Student: The target is the DUF1330 domain-containing protein from Rhodobacterales.

Target sequence: MKKETKMSVLVFALTTPNPNDIEALNIYIGTTKPLLEEVGAEIIQGFEISQTIVGEALPDVVTIVRYPDRAAVDRVFESTEYHALRSIRERAFLKYQIGLVLEQPSQTELNSQPPA

Starting binder: GEETKRRIAELLKEVNELQKKLKAIAEEIGRKYKLNEEEVDEEGEKLLEIHKKAPVTKELYRVMGIKPGSSWYNYYNFMFFIQLKYHIRKGMAQ

Here is the predicted structure of the unmutated complex.
């Protein structure tokens, strides 16, 4: 009767790590890993942007994280633990943007041979 | 606990020192050679392998619960790889 139609939620992180503060990056990873794992979030892909072709300069790295639902996203980004990371995050990354994406059947698009 | 936190902090300091040395080597490679992007990737991978195989790095990953082959292991190494390549390119620009 009642359906849980809400699929997983994708979060895109657009980041440029600070090449001169690896210590902050190490702390950031050590703190965020258990936080994401607690809510069932999973890093599913990362890739480097080698060049911006059009528009303002893009950050260096795209990271895609899957959360089980929107509540899980809110639990992380509204948590005291995440807010306490602000200064470390600002040291660890020269650019840091997080975007929330409405769930789409992205695996279906890949499997269906998206049009060229 | 408190002892685990102290151990992590000590390991982080040791790994950070290794990482500083590898970044300095990356810059020196860039200063000495004119590399294309494939060669930058190759040199970065060599330095990354040194980092991944170091006992102190393996111990840090173990204490932090970062298992080899996991998504977090791949993410952390990827982020450091980006930094290594940055330092190679920085060396080439000097």
């Amino acid at each position: 009767m009642k359906k849980e139609t809400k699929m997983s939620v994708l979060v895109f992180a657009l980041t440029t790590p600070n090449p001169n503060d690896i210590e902050a990056l190490n702390i950031y990873i050590g703190t965020t890993k258990p936080l994401l794992e607690e809510v069932g979030a999973e890093i599913i892909q990362g890739f480097e942007i080698s060049q911006t072709i059009v528009g303002e300069a893009l950050p260096d790295v795209v990271t895609i994280v899957r959360y089980p639902d929107r509540a899980a996203v809110d639990r992380v980004f509204e948590s005291t633990e995440y807010h306490a990371l602000r200064s470390i995050r600002e040291r660890a990354f020269l650019k840091y943007q997080i975007g929330l994406v409405l769930e789409q059947p992205s695996q279906t698009e890949l499997n269906s041979q998206p049009p060229a | 606990g408190e002892e685990t936190k102290r151990r992590i902090a000590e390991l982080l300091k040791e790994v950070n020192e290794l990482q500083k040395k590898l970044k300095a080597i990356a810059e020196e490679i860039g200063r000495k050679y004119k590399l294309n992007e494939e060669e930058v990737d190759e040199e970065g991978e060599k330095l990354l392998e040194i980092h991944k195989k170091a006992p102190v790095t393996k111990e840090l990953y173990r204490v932090m619960g970062i298992k080899p082959g996991s998504s977090w292991y791949n993410y952390y190494n990827f982020m450091f790889f980006i930094q290594l390549k940055y330092h190679i390119r920085k060396g080439m620009a000097q």

Tutor: Every structure and outcome here is a computational prediction, and none comes from an assay.

Student: What happens with G65->Y and Y86->V in the binder?

Tutor: Predicted affinity is far lower. In the starting binder, the backbone of loop residue G65 hydrogen-bonds to target K33, and Y86 on helix 4 rests on target P19. Glycine may allow a loop shape that tyrosine cannot, or valine may cover the proline poorly. The variant cannot be placed reliably on the target, so the cause stays open.

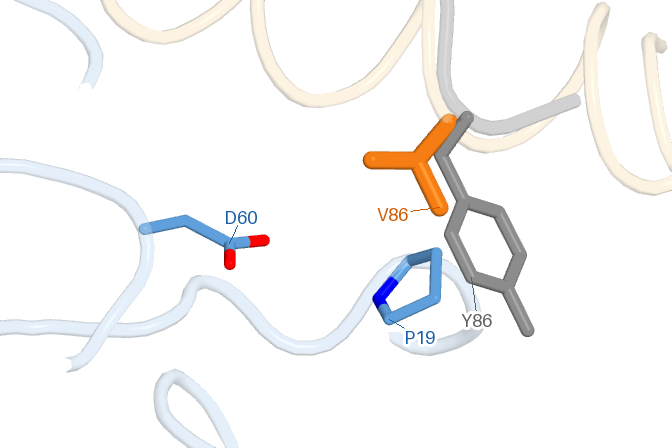
Y86->V near target P19 and D60, with the old side chain gray, the new one orange and target residues blue. Each close-up shows one of several predicted models, with close polar atoms joined by dashes; some don't hold up in repeat predictions, and the text doesn't count them.

Student: Back on the starting design, how does K85->I do?

Tutor: It is predicted to be harmless. Binder K85 on helix 4 forms a salt bridge with target E48, whereas isoleucine makes no lasting contact. That bridge seems to contribute little.

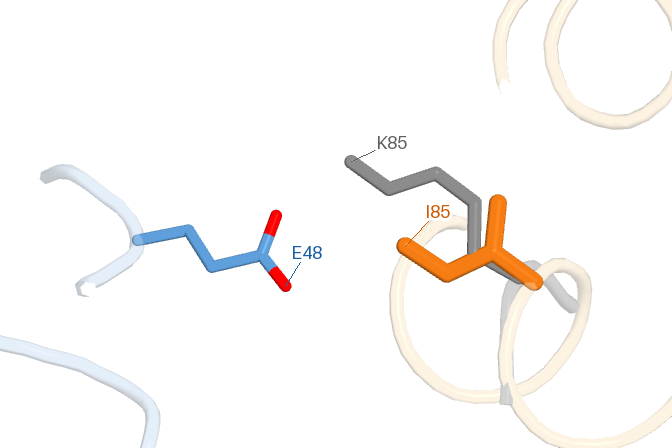
K85->I beside target E48.

Student: And M79->L with K85->R?

Tutor: This variant scores about level with the start. Arginine preserves the bridge to target E48. Leucine, also on helix 4, keeps methionine's contacts with target L25 and V61 but loses P17, so another nonpolar side chain of similar size appears adequate.

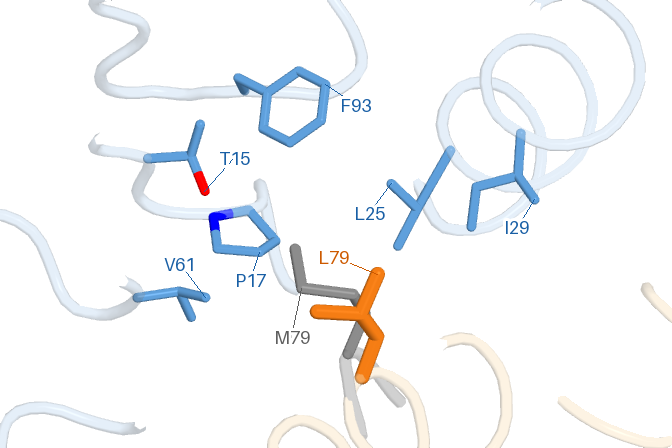
M79->L among target P17, L25, V61 and F93.

Student: What about L12->Y with M64->N?

Tutor: Predicted affinity is essentially unchanged. On helix 1, tyrosine lies against target N26 as leucine does. Binder M64 on helix 3 only grazes target G30 and K33, and the edit there adds a backbone hydrogen bond to K33, with no net benefit for the pair.

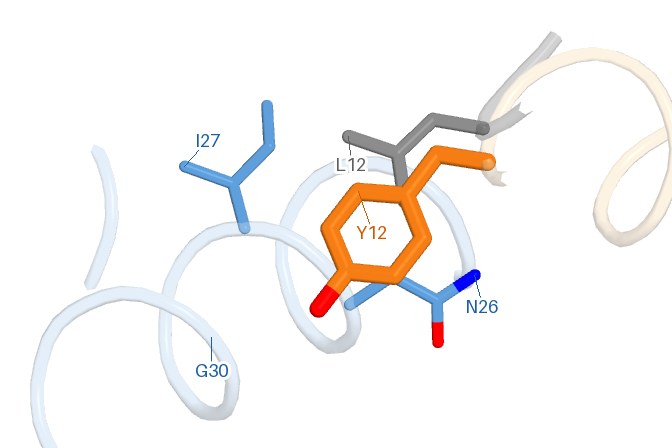
L12->Y near target N26, I27 and G30.

Student: How do Y75->L and K85->L fare?

Tutor: The variant is predicted to bind far worse. Binder Y75 on helix 4 spans target I29, I43 and T63, and leucine no longer reaches I29. The bridge to target E48 also goes, but since K85->I is tolerated, losing the broad aromatic ring is the likelier cause.

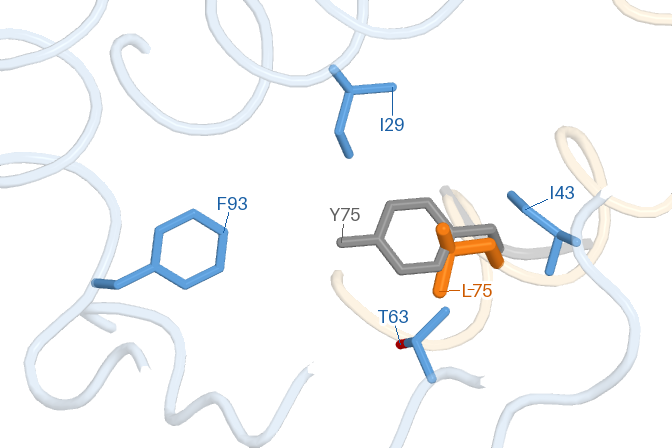
Y75->L with target I29, I43, T63 and F93.

Student: What do Y76->I and F80->K do?

Tutor: Together they are predicted to be helpful, and both helix 4 edits are carried forward in the best design so far. Isoleucine keeps tyrosine's contact with target I29 but gives up its hydrogen bond to N26. Lysine now bonds to that target asparagine, replacing phenylalanine's packing against target I22. This pair alone cannot say which edit matters.

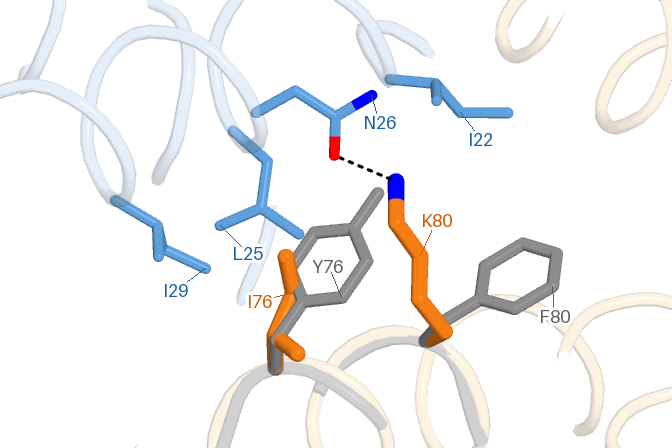
Y76->I and F80->K with target I22, L25, N26 and I29.

Student: Suppose that design takes K80->F and K85->R.

Tutor: It scores about the same, so neither edit is kept. Phenylalanine trades the bond to target N26 for contact with I22, binder Q19 regains a bond to target N26, and arginine still pairs with target E48. This suggests that Y76->I supplies the earlier gain, though K85->R clouds the comparison.

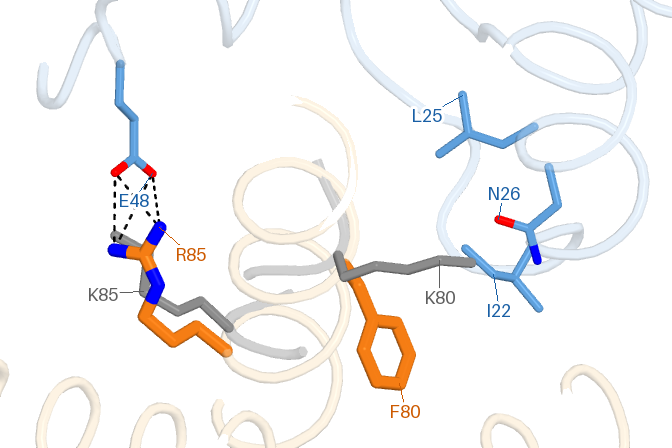
K80->F and K85->R with target I22, L25, N26 and E48.

Student: What about N16->L with M64->D?

Tutor: That pair is expected to hurt badly. On helix 1, leucine settles against target I22 and E23, which asparagine only brushes. Aspartate hardly reaches target K33, and binder G65 loses its bond to that lysine. A disturbed loop or a greasy group beside a glutamate could be responsible, but the two effects are not separated.

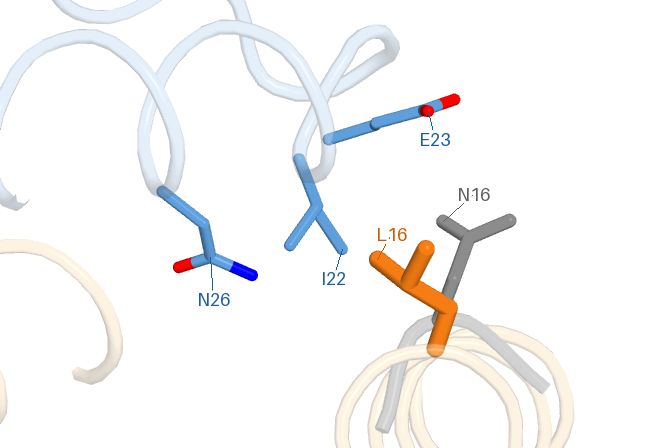
N16->L near target I22, E23 and N26.

Student: And I82->R alone?

Tutor: Predicted affinity is lower. Binder I82 on helix 4 touches target P17, E48, D60 and V61. Arginine forms salt bridges with both acids but leaves the proline, and binder F78 loses target F47. Charged groups must shed water to pair, so the bridges may not repay the lost nonpolar packing.

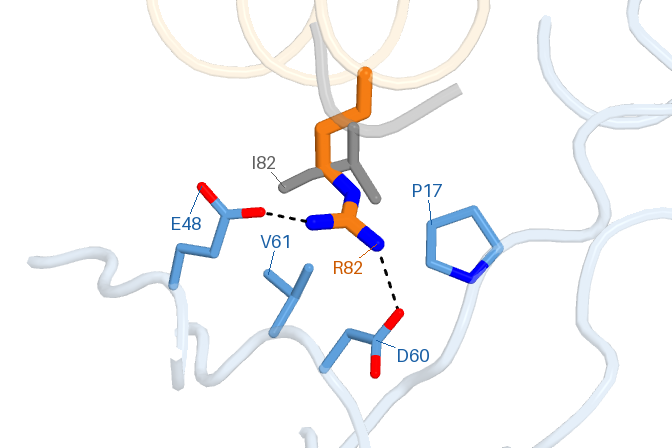
I82->R among target P17, E48, D60 and V61.

Student: How does W72->T with F78->K compare?

Tutor: It scores below the best design so far. Binder W72 covers target I29, K33, L36 and I43, while threonine reaches only K33. Farther along helix 4, lysine keeps phenylalanine's contact with target V61 and adds G46, but loses F47 and E48. Either ring could be missed on this largely nonpolar surface.

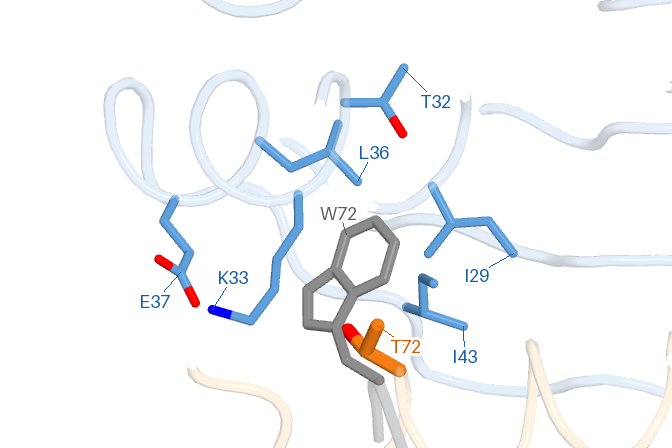
W72->T with target I29, K33, L36 and I43.

Student: What does H87->R do?

Tutor: It is predicted to be harmful. Binder H87 on helix 4 both leans on target P19 and hydrogen-bonds to its backbone. Arginine keeps that bond and adds one to target N20, but the packing disappears, as does binder K23's bond to target N20. A compact ring probably suits the proline better.

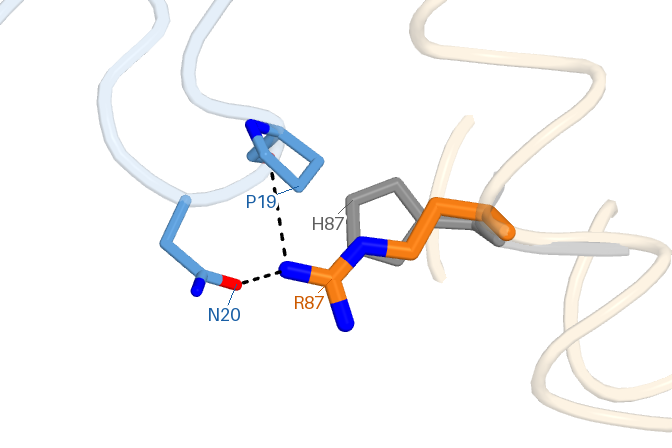
H87->R beside target P19 and N20.

Student: And M64->V with Y75->M?

Tutor: This variant is predicted to bind worse. Valine, like the methionine it replaces, scarcely meets the target. At binder position 75, methionine holds target I29 and I43 but misses T63. As with leucine, incomplete coverage of that patch is a plausible reason, though neither replacement is seen alone.

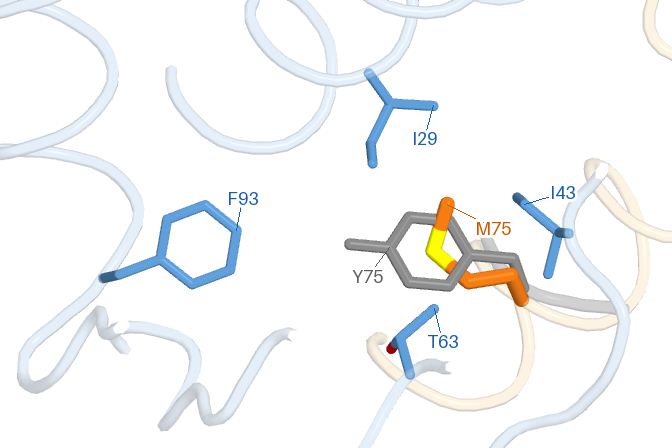
Y75->M with target I29, I43, T63 and F93.

Student: What comes of Q19->V and I66->Y?

Tutor: Predicted affinity hardly moves, and the edits are left behind. Valine on helix 1 touches target I22 as glutamine does. In the binder loop, tyrosine keeps isoleucine's contact with target K33, reaches I29 and bonds to the backbone of G30. Added contacts evidently do not guarantee a gain.

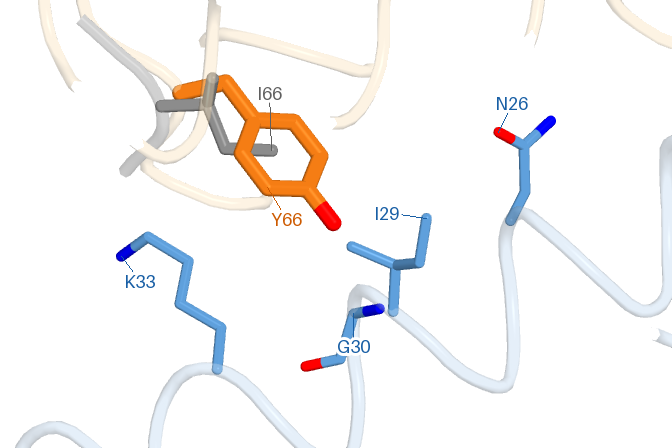
I66->Y near target I29, G30 and K33.

Student: How about L12->I with N16->S?

Tutor: The variant is predicted to bind better and becomes the best design so far. Where leucine meets only target N26, isoleucine also reaches E23 and I27. Serine sits against target E23, which asparagine merely skims. Helix 1 may fit the target helix more closely, though the credit belongs to the pair.

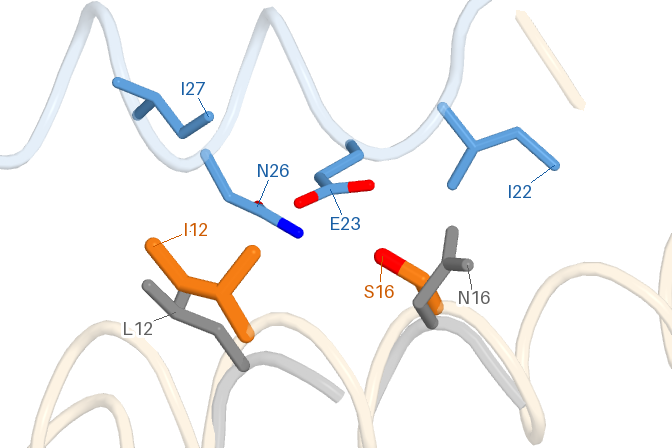
L12->I and N16->S with target I22, E23, N26 and I27.

Student: What if K23->I is added?

Tutor: Predicted affinity is higher, so this edit is carried forward too. Binder K23 on helix 1 has only glancing contact with target N20 and I22, while isoleucine nestles against I22. Matching a nonpolar side chain to a nonpolar neighbor likely explains the gain.

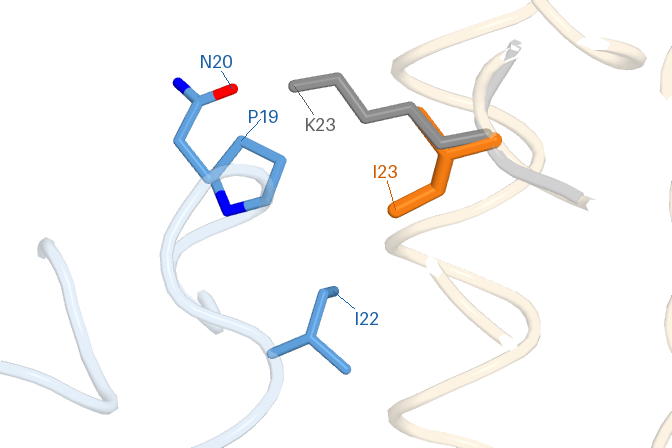
K23->I near target P19, N20 and I22.

Student: And K32->T with I76->W?

Tutor: This scores far below the best design so far. Neither residue at binder position 32, on helix 1, engages the target. Tryptophan loses isoleucine's contact with target I29, and the binder shifts, parting its G65 from target K33 and its S71 from target I43. Excess bulk at position 76 is the likelier cause, although threonine could also weaken its helix.

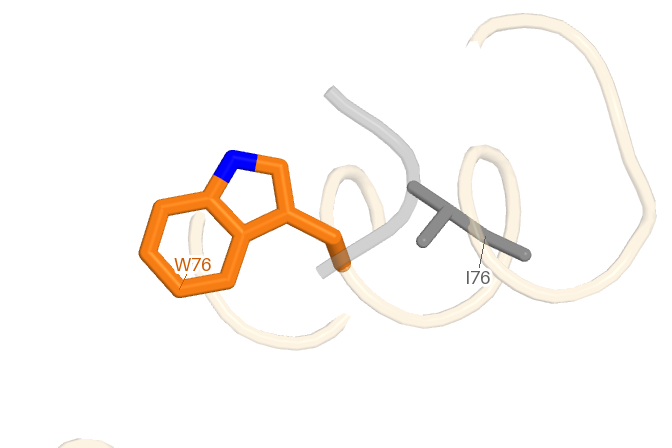
I76->W, with the old binder laid onto the new pose and no target residue close enough to draw.

Student: What does Y86->L do?

Tutor: It is expected to hurt. Leucine touches target P19 just as tyrosine does, so that contact does not explain the result. Nearby, binder M79, I82 and Q83 lose target L25, D60 and P19, respectively. Helix 4 may sit less well, despite gains that include a salt bridge from binder R89 to target E48.

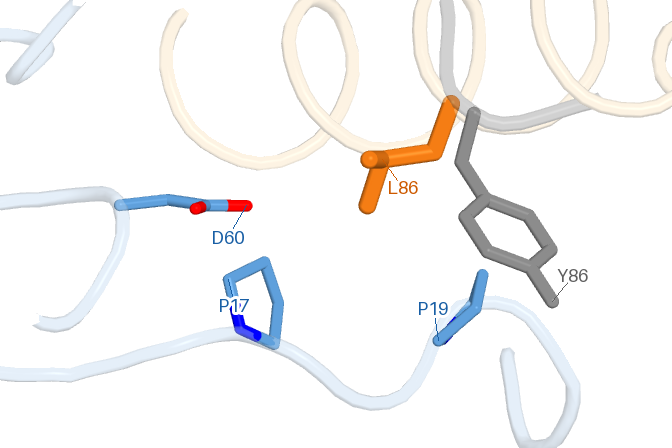
Y86->L near target P17, P19 and D60.

Student: How do M79->Y and I82->R fare together?

Tutor: Predicted affinity is much lower. Tyrosine retains methionine's contacts with target P17, L25, V61 and F93 and adds a hydrogen bond to T15. Arginine bridges to target E48 and D60 but drops isoleucine's contacts with P17 and V61. I82->R is already unfavorable alone in an earlier variant, and a rigid, polar-tipped ring in the nonpolar pocket may add to the cost.

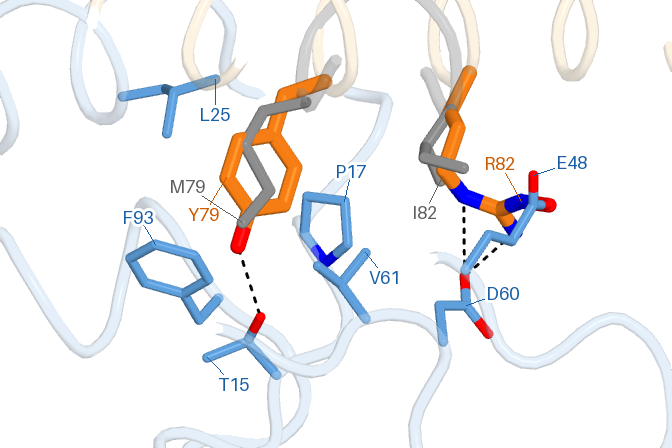
M79->Y and I82->R with target T15, P17, L25, E48, D60, V61 and F93.

Student: And K85->R by itself?

Tutor: It is predicted to be neutral and is not kept. Arginine pairs with target E48 as lysine does, while a few contacts come and go elsewhere. This position again looks tolerant.

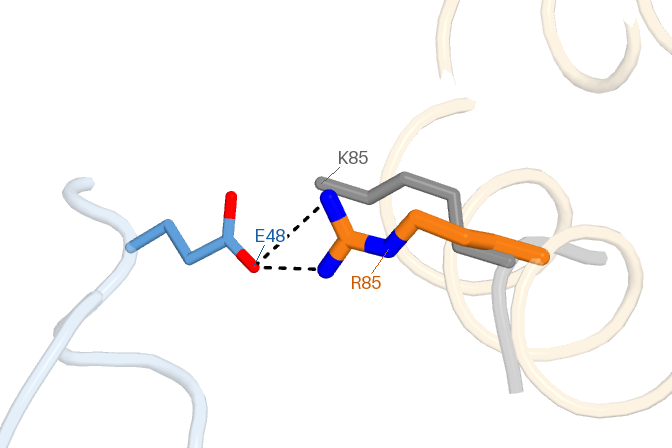
K85->R beside target E48.

Student: Which design is best overall?

Tutor: The one carrying L12->I, N16->S, K23->I, Y76->I and F80->K. It is predicted to bind far better than the start, and its interface is modelled with confidence.

Final binder: GEETKRRIAELIKEVSELQKKLIAIAEEIGRKYKLNEEEVDEEGEKLLEIHKKAPVTKELYRVMGIKPGSSWYNYINFMKFIQLKYHIRKGMAQ

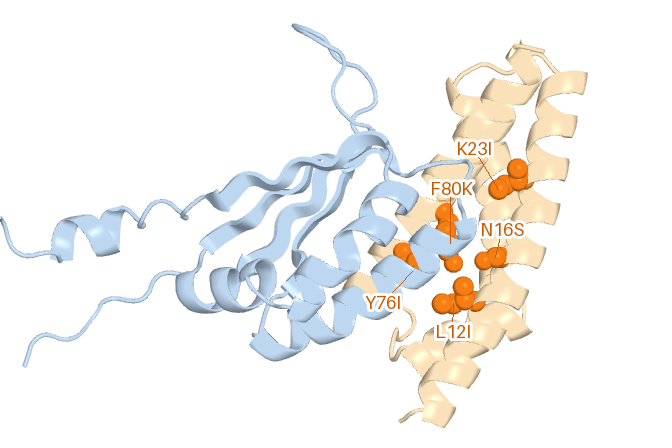
The whole final complex, with the target pale blue, the binder pale orange and side chains that differ from the start as orange spheres.

Student: So what does this target want from a binder?

Tutor: The predictions favor a largely nonpolar face on binder helix 4. Aromatic W72 and Y75 cover the patch around target I29 and I43, with compact I76 beside them. Binder F78 lies over the target strands, M79 and I82 supply nonaromatic packing around target P17 and V61, and the rings of Y86 and H87 meet target P19.

On binder helix 1, they favor isoleucine at 23 against target I22, and isoleucine at 12 together with a small serine at 16. The glycine at binder position 65, whose backbone bonds to target K33, looks worth preserving, while positions 80 and 85 appear more forgiving.

They disfavor arginine at binder positions 82 and 87, and leucine at 86. Paired edits also caution against large rings at 76 or 79 and against removing those at 72, 75 and 78. On this surface, a new salt bridge or hydrogen bond is seldom predicted to make up for lost nonpolar fit.